Antibody variants against a Flavobacterium plasmid stabilization protein

The surface this antibody covered was mostly one helix, rich in acidic side chains with aromatic rings set among them, together with neighboring strands and a loop near the end of the chain. It belongs to a plasmid stabilization system protein from Flavobacterium.

Target sequence: MNYNVKILEEARFDFIESFEYYKEINLKLGEQFKNSFKRSLKTIKSNPLLFQIRYNNTRVIFVKSFPYLIHFSLEGDTILIKAIFHTSRDSKIWITRK

Starting antibody variable domains: VH: QVQLQESGPGLVKPSETLSLTCTVSGFSVSKSYWHWVRQAPGKGLEWLGVITPVGRASYNTPFTSRLTISVDTSKNQFSLKLSSVTAADTAVYYCARMKALYLAHWGQGTLVTVSS VL: EIVLTQSPDFQSVTPKEKVTITCRASQSVGHRLHWYQQKPDQSPKLLIKHVNQLESGIPSRFSGSGSGTDFTLTINSLEAEDAATYYCQQGDLRPATFGQGTKLEIK

Modelled complex:
């Protein structure tokens, strides 16, 4: 099955803030975060159903090697990237997003 | 240069709703994460909540039933409403802009007193 | 939930002395540790971001250090205007967590 990936606007801003954080620490860390995010997106695109639903039809995967989770849902043939949260986030806050 | 200015009534009666507005200049309210933080007299800083660039809010756990944060992009403002207030809600209220996960810009603060 | 504990709660200090304030996190926060200064009747002001990066316009007598769970704010050669309350803060997108504060007074 070929899936389309759509990054919702709010998730794009989540990414920008996290990317800027790592970049302010070290340019190489910023690039590593971005590359790991892209790699995780490829993993989702190839096998989205391997990730169990955690809440509200939403599944999670790590940004590889970083303490961030990509929150996504499968809507027909489209994978919606809904949020990117640090793993220390209160799970109640997860539920307030679609 | 980003500037934030809190505004609203300085006195609110118990059981009523506290309502504040943060006016943002020098930056678009739709391009950042915006926070509310308060400080009771003589006490430390207490984080209340945040609103995302697309208008979704998240609240500190004790406030989830009473607190609403919203954004008005046409006025470049975001707002706070805290319902059913008591004397414990007397505090200086600050709005702040997040950048790279720290609170880079703060408003001047506004004191709200909850009194009969 | 991550708890930040500052030490000391209060310190009376002499001008020109070196002052050290600590912040301990209940779990590792990486570089997500920031310091704010709040003078009486003023809003907090960012001093140091990402553990050790001095904010633009902040005097070089301020410095930050630490890693993991233990962090330090240092003021070399304290000045009278440094009398204030200092807060450490951690957080990702949300929520933010603040330490309880450290108040410095000048003798």

Residues are numbered sequentially along each chain. At the start, the first two heavy-chain loops sat over target E10, F13 and D14, while the third followed the helix from E17 to E24. The light chain covered target Y21 and I25 and reached across to Y68 and H86.

Nothing was measured in a lab: the structures and the effects were all computed predictions. Each mutant was compared with the parent sequence, meaning the best design up to that point.

The first mutant, heavy-chain T52→N + heavy-chain A104→L + light-chain Q53→I, sent computed binding up sharply and became the parent sequence. Asparagine kept threonine's hydrogen bond to target E10, and heavy-chain position 104 had no lasting contact before or after. Isoleucine gave up a hydrogen bond to the backbone of target E24 and only grazed E24 and I25. These contacts did not explain so large a gain.

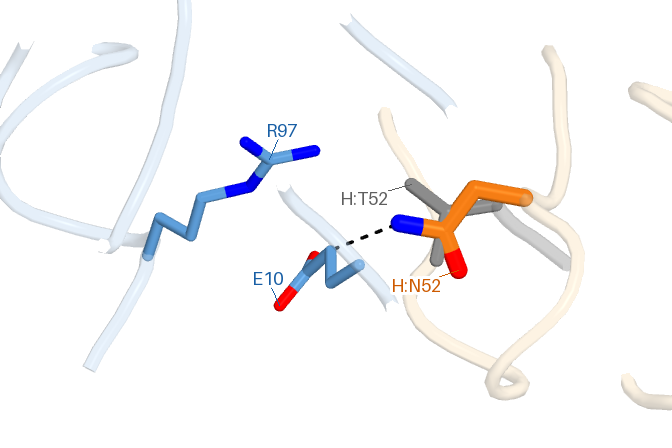
Heavy-chain T52→N, with the old side chain in gray, the new one in orange, and target E10 and R97 in blue. In every panel, a dashed line is a polar contact in that particular model; some don't hold up in repeat predictions, and the text doesn't count them.

With heavy-chain A57→P + L101→F, computed binding went up, and both substitutions were carried forward. Position 57 did not engage the target in either form. In the third loop, leucine had rested against target Y21, whereas phenylalanine also reached E17 and S18. The broader ring may have covered the helix better, though proline could have contributed by stiffening the second loop.

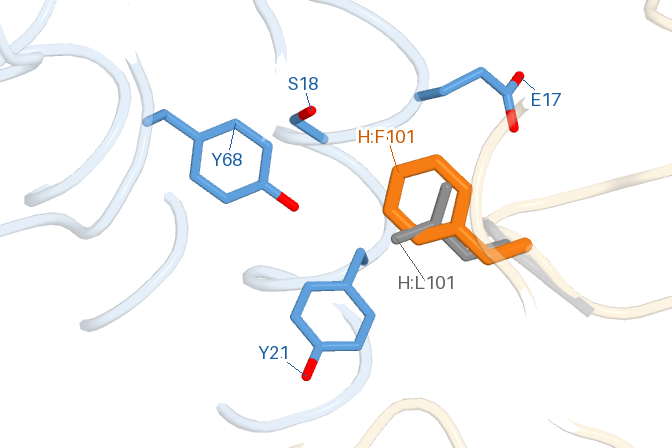
Heavy-chain L101→F beside target E17, S18, Y21 and Y68.

Heavy-chain K31→M + heavy-chain A100→H + light-chain H31→Y was expected to hurt badly. Methionine still lay against target F13, histidine added contact with E24, and tyrosine kept a backbone hydrogen bond to Y21 but no longer packed against it. Heavy-chain K99 lost its salt bridge to target E24, perhaps because its bulkier neighbor shifted the loop.

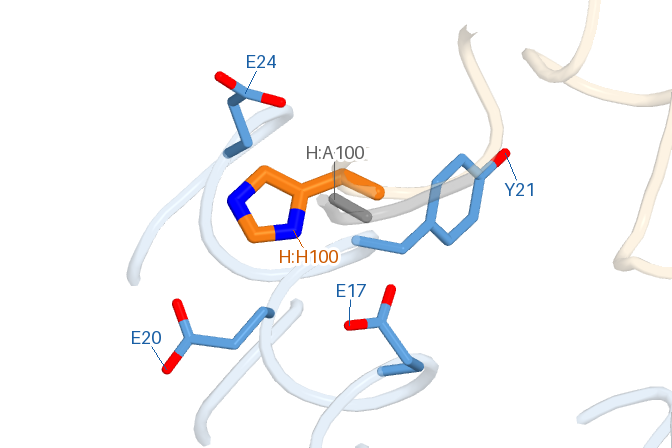
Heavy-chain A100→H with target E17, E20, Y21 and E24.

Computed binding went down with heavy-chain F101→G. Where the ring had covered target E17, S18 and Y21, glycine only brushed E17, and heavy-chain Y33 lost its hydrogen bonds to target D14. A hydrophobic side chain here probably both fills space and steadies nearby contacts.

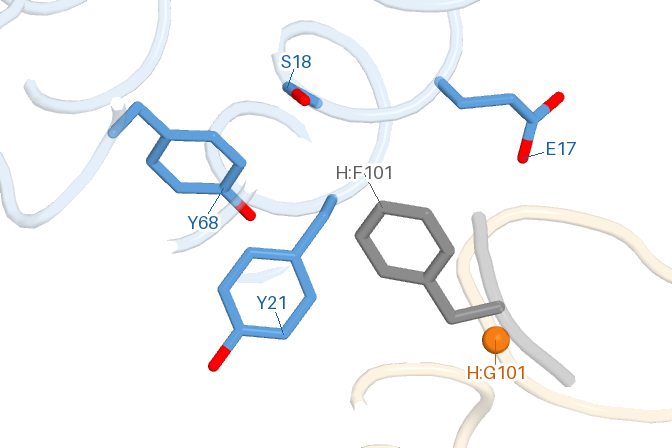
Heavy-chain F101→G beside target E17, S18, Y21 and Y68.

Heavy-chain Y33→R + F101→L brought computed binding down steeply. In the first loop, tyrosine had hydrogen bonded to target D14 and to the backbone of F13 and D14. Arginine formed salt bridges with D14 and E17 instead, but came near the target's positive R97, while leucine lost contact with S18. Matching the helix's charge apparently could not make up for what the pair disturbed.

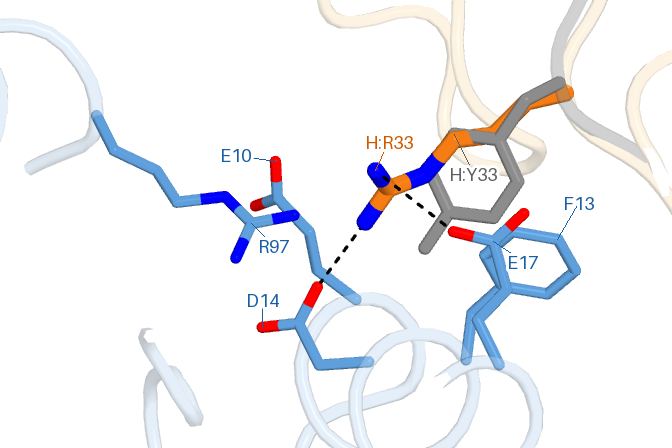
Heavy-chain Y33→R among target E10, F13, D14, E17 and R97.

Light-chain I53→E was expected to hurt. Isoleucine had sat at the edge of the interface, skimming target E24 and I25. Glutamate put a negative charge near E24, and light-chain K49 lost its salt bridge to that residue, making repulsion a likely cause.

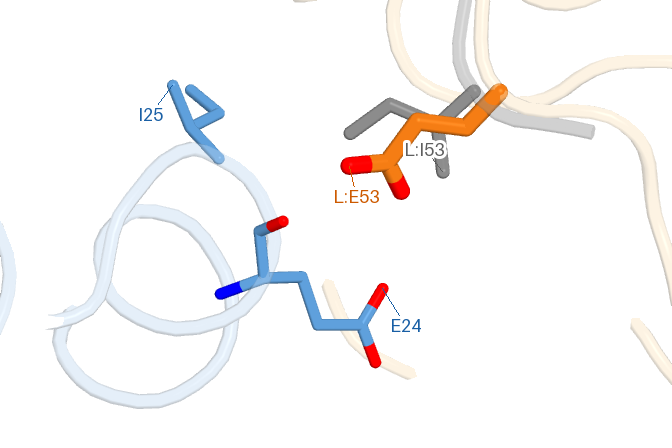
Light-chain I53→E next to target E24 and I25.

For heavy-chain Y33→V + N52→E + P53→I, computed binding fell a long way. Valine and isoleucine both touched target F13, but the tyrosine's hydrogen bonds were gone. Glutamate replaced a hydrogen bond to target E10 with a close approach between two acids. Either change could plausibly have been costly.

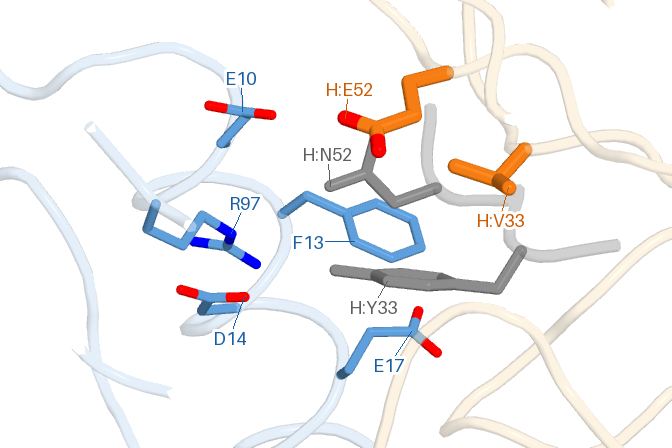
Heavy-chain Y33→V + N52→E with target E10, F13, D14 and E17.

Heavy-chain R56→D + A100→H + Y102→N was expected to hurt severely. In the parent sequence, arginine formed a salt bridge with target E10, alanine lay against E20 and Y21, and tyrosine hydrogen bonded to E24. The mutant could not be placed reliably on the target, so its contacts are unknown, although an aspartate facing E10 would presumably be repelled.

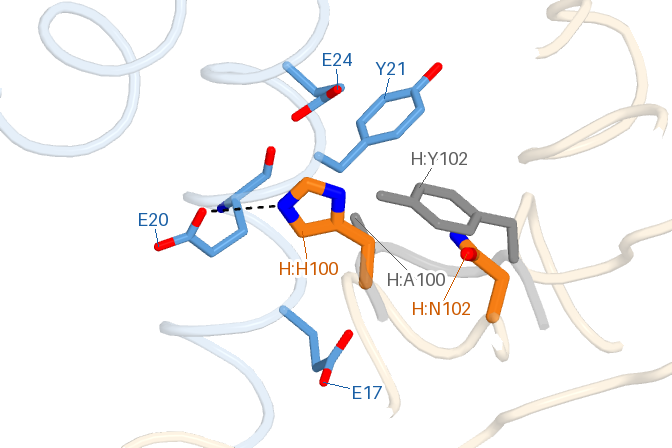
Heavy-chain A100→H + Y102→N with target E17, E20, Y21 and E24.

Computed binding dropped sharply with heavy-chain N52→F + light-chain G91→E. Phenylalanine spread across target E9, E10 and F13 but could not keep the hydrogen bond to E10, and heavy-chain Y33 lost its bonds to the target backbone. Glutamate, like glycine, hardly met target R89. The ring may have crowded its neighbors, though the added acid could share the blame.

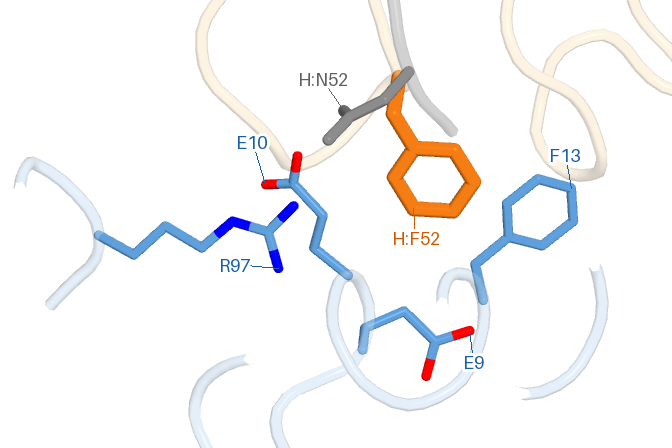
Heavy-chain N52→F beside target E9, E10, F13 and R97.

Heavy-chain Y33→F + R56→G drove computed binding far down. Phenylalanine preserved the packing against target F13 and E17, but without a hydroxyl it made none of the hydrogen bonds. Glycine gave up arginine's contacts, including the salt bridge to target E10. Packing alone seemed insufficient at this end of the helix.

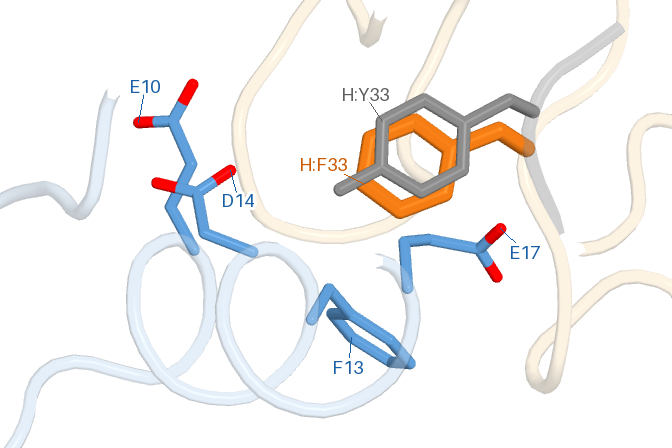
Heavy-chain Y33→F with target E10, F13, D14 and E17.

On its own, heavy-chain Y102→F was expected to hurt greatly. Tyrosine had leaned on target E24 and hydrogen bonded to it, whereas phenylalanine held no consistent contact. Light-chain H50 also lost its bond to target E24. Since only a hydroxyl was removed, that group probably helped organize the polar contacts around this glutamate.

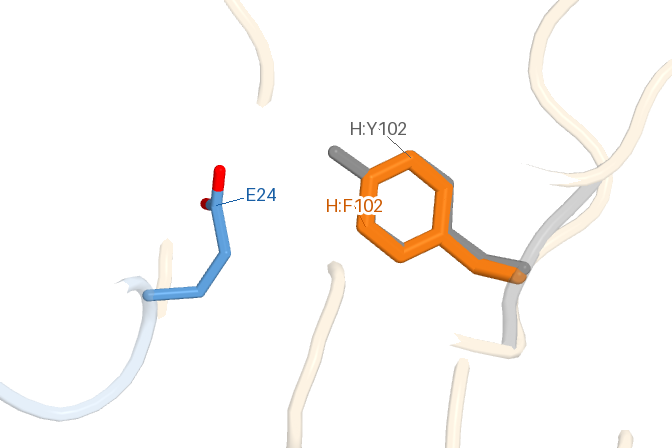
Heavy-chain Y102→F next to target E24.

With heavy-chain S30→T + Y33→R + Y102→R, computed binding went down. Position 30 lost a marginal contact with target F13. The arginines exchanged the tyrosines' hydrogen bonds for salt bridges to target E17 and E24, respectively, while heavy-chain K99 lost its own bridge to E24. The new charge may partly have displaced an existing partner.

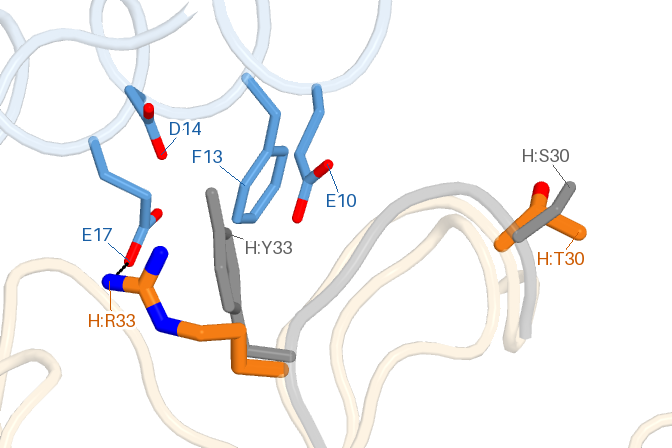
Heavy-chain S30→T + Y33→R with target E10, F13, D14 and E17.

Heavy-chain K99→R + heavy-chain A100→L + light-chain H50→W lowered computed binding drastically. Lysine and histidine had both bonded to target E24, and alanine had sat close against the helix. No dependable arrangement of the complex emerged. All three replacements were larger, so crowding is a reasonable guess.

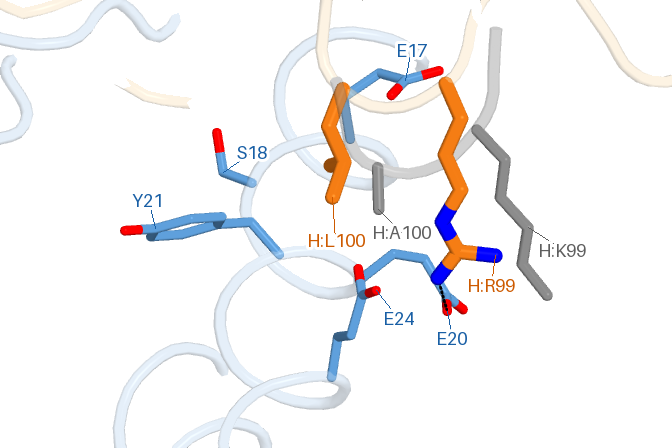
Heavy-chain K99→R + A100→L with target E17, E20, Y21 and E24.

The reversion heavy-chain N52→T was expected to hurt. Both side chains hydrogen bonded to target E10, and threonine packed against it too, so the contacts offered no clear reason. The comparison did isolate a preference for asparagine, suggesting that it contributed to the first mutant's gain.

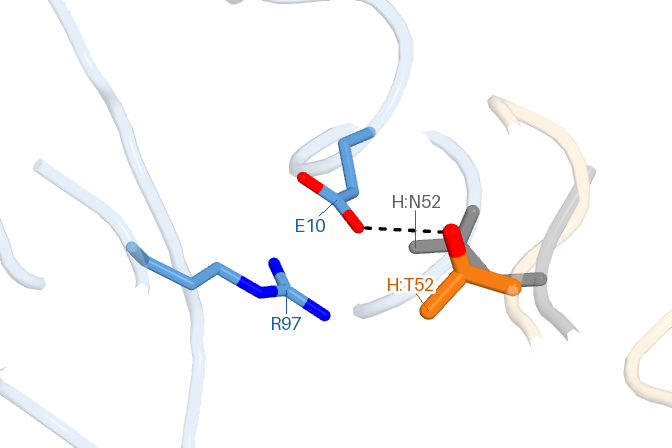
Heavy-chain N52→T beside target E10 and R97.

Light-chain P95→S raised computed binding and joined the parent sequence. Proline had made no lasting contact, and serine only grazed target R89. Next door, however, light-chain R94 gained salt bridges to target D14 and D90 and contact with F85. Light-chain L93 let go of target F85, and heavy-chain F101 of target E17. Removing proline's backbone constraint may have let the loop position its arginine better.

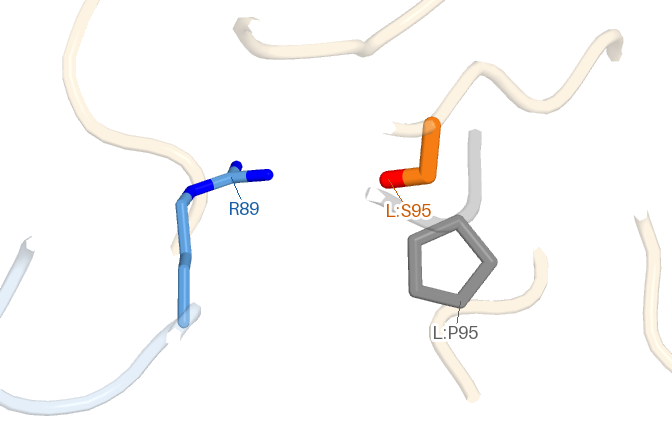
Light-chain P95→S near target R89.

Heavy-chain Y102→F + light-chain H31→Y + light-chain D92→E was expected to hurt substantially. Phenylalanine again lost the hydrogen bond to target E24, while the new tyrosine kept histidine's contacts. Glutamate lay against target H86, giving up aspartate's salt bridge to R89. Judging by its earlier effect alone, the missing hydroxyl could account for much of the drop.

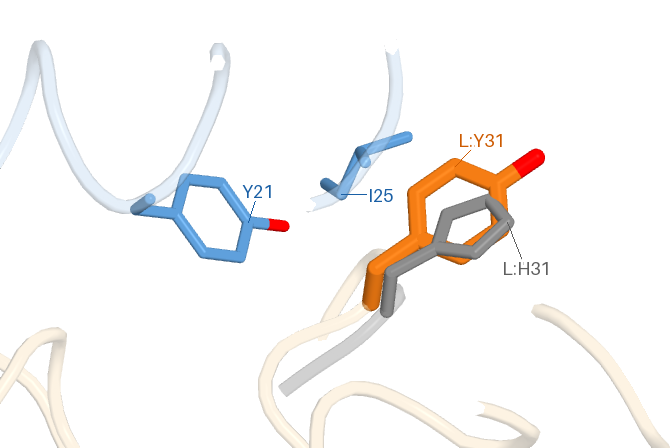
Light-chain H31→Y beside target Y21 and I25.

Computed binding plunged with heavy-chain A100→E. Alanine had tucked against target E20 and Y21, with its backbone hydrogen bonded to E17. The mutant's placement was too uncertain to assign contacts, but a longer, negative side chain would probably suit this close, acidic spot poorly in both size and charge.

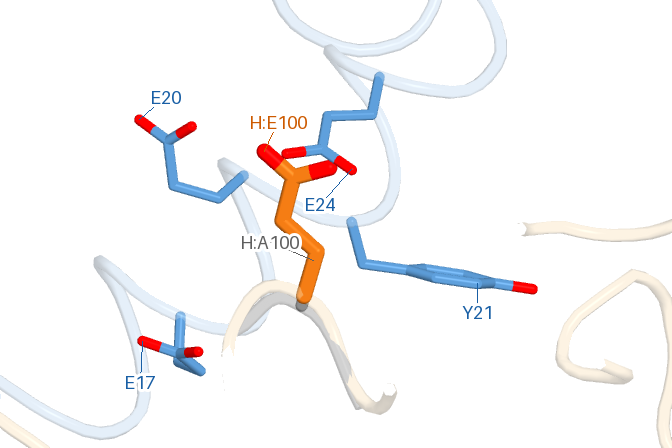
Heavy-chain A100→E, laid onto the parent sequence's pose, with target E17, E20, Y21 and E24.

Heavy-chain S30→T + F101→L left computed binding essentially unchanged, and the parent sequence was retained. Threonine skimmed target F13 as serine had, and leucine packed against Y21, by now the phenylalanine's only partner. In this background, either hydrophobic side chain seemed adequate.

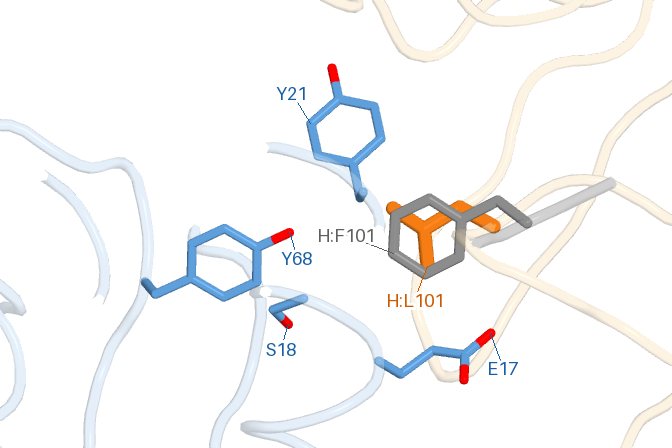
Heavy-chain F101→L beside target E17, S18, Y21 and Y68.

The best design overall carried heavy-chain T52→N + A57→P + L101→F + A104→L and light-chain Q53→I + P95→S. Its computed binding was far above that of the start, and its interface was predicted with confidence.

Final sequences: VH: QVQLQESGPGLVKPSETLSLTCTVSGFSVSKSYWHWVRQAPGKGLEWLGVINPVGRPSYNTPFTSRLTISVDTSKNQFSLKLSSVTAADTAVYYCARMKAFYLLHWGQGTLVTVSS VL: EIVLTQSPDFQSVTPKEKVTITCRASQSVGHRLHWYQQKPDQSPKLLIKHVNILESGIPSRFSGSGSGTDFTLTINSLEAEDAATYYCQQGDLRSATFGQGTKLEIK

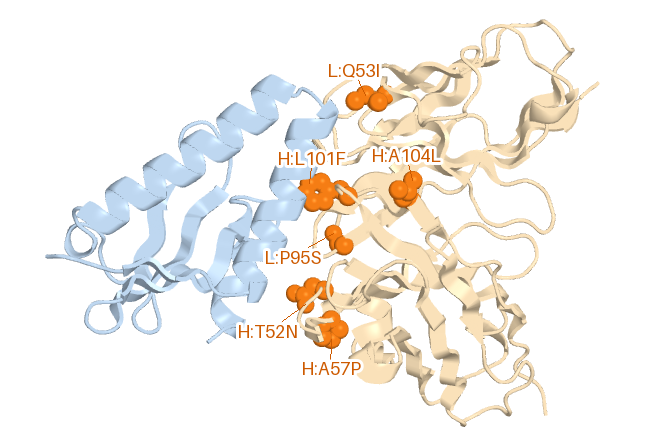
The whole final complex, with the target in pale blue, the antibody in pale orange and the side chains that differ from the start as orange spheres.

The predictions favored a binder that meets this acidic helix with well-placed hydrogen bond donors. The clearest case was tyrosine at heavy-chain 102, which held target E24 alongside heavy-chain K99 and light-chain K49 and H50. At the other end, asparagine was preferred at heavy-chain 52, facing target E10. Heavy-chain Y33, on target F13 and D14, and heavy-chain R56, on target E10, also looked worth keeping, although they were only changed in combinations. Against target Y21, the favored arrangement was a small alanine at heavy-chain 100 and phenylalanine or leucine at 101. Serine was preferred to proline at light-chain 95, where the neighboring R94 could then reach target D14 and D90.

The predictions disfavored new acids facing the helix, most clearly at heavy-chain 100 and light-chain 53, as well as glycine at heavy-chain 101 and loss of the interface tyrosines' hydroxyls. Mutants with bulky residues at heavy-chain 52 or 100 also fared poorly, as did those that swapped the tyrosines for arginine, despite the target's negative charge.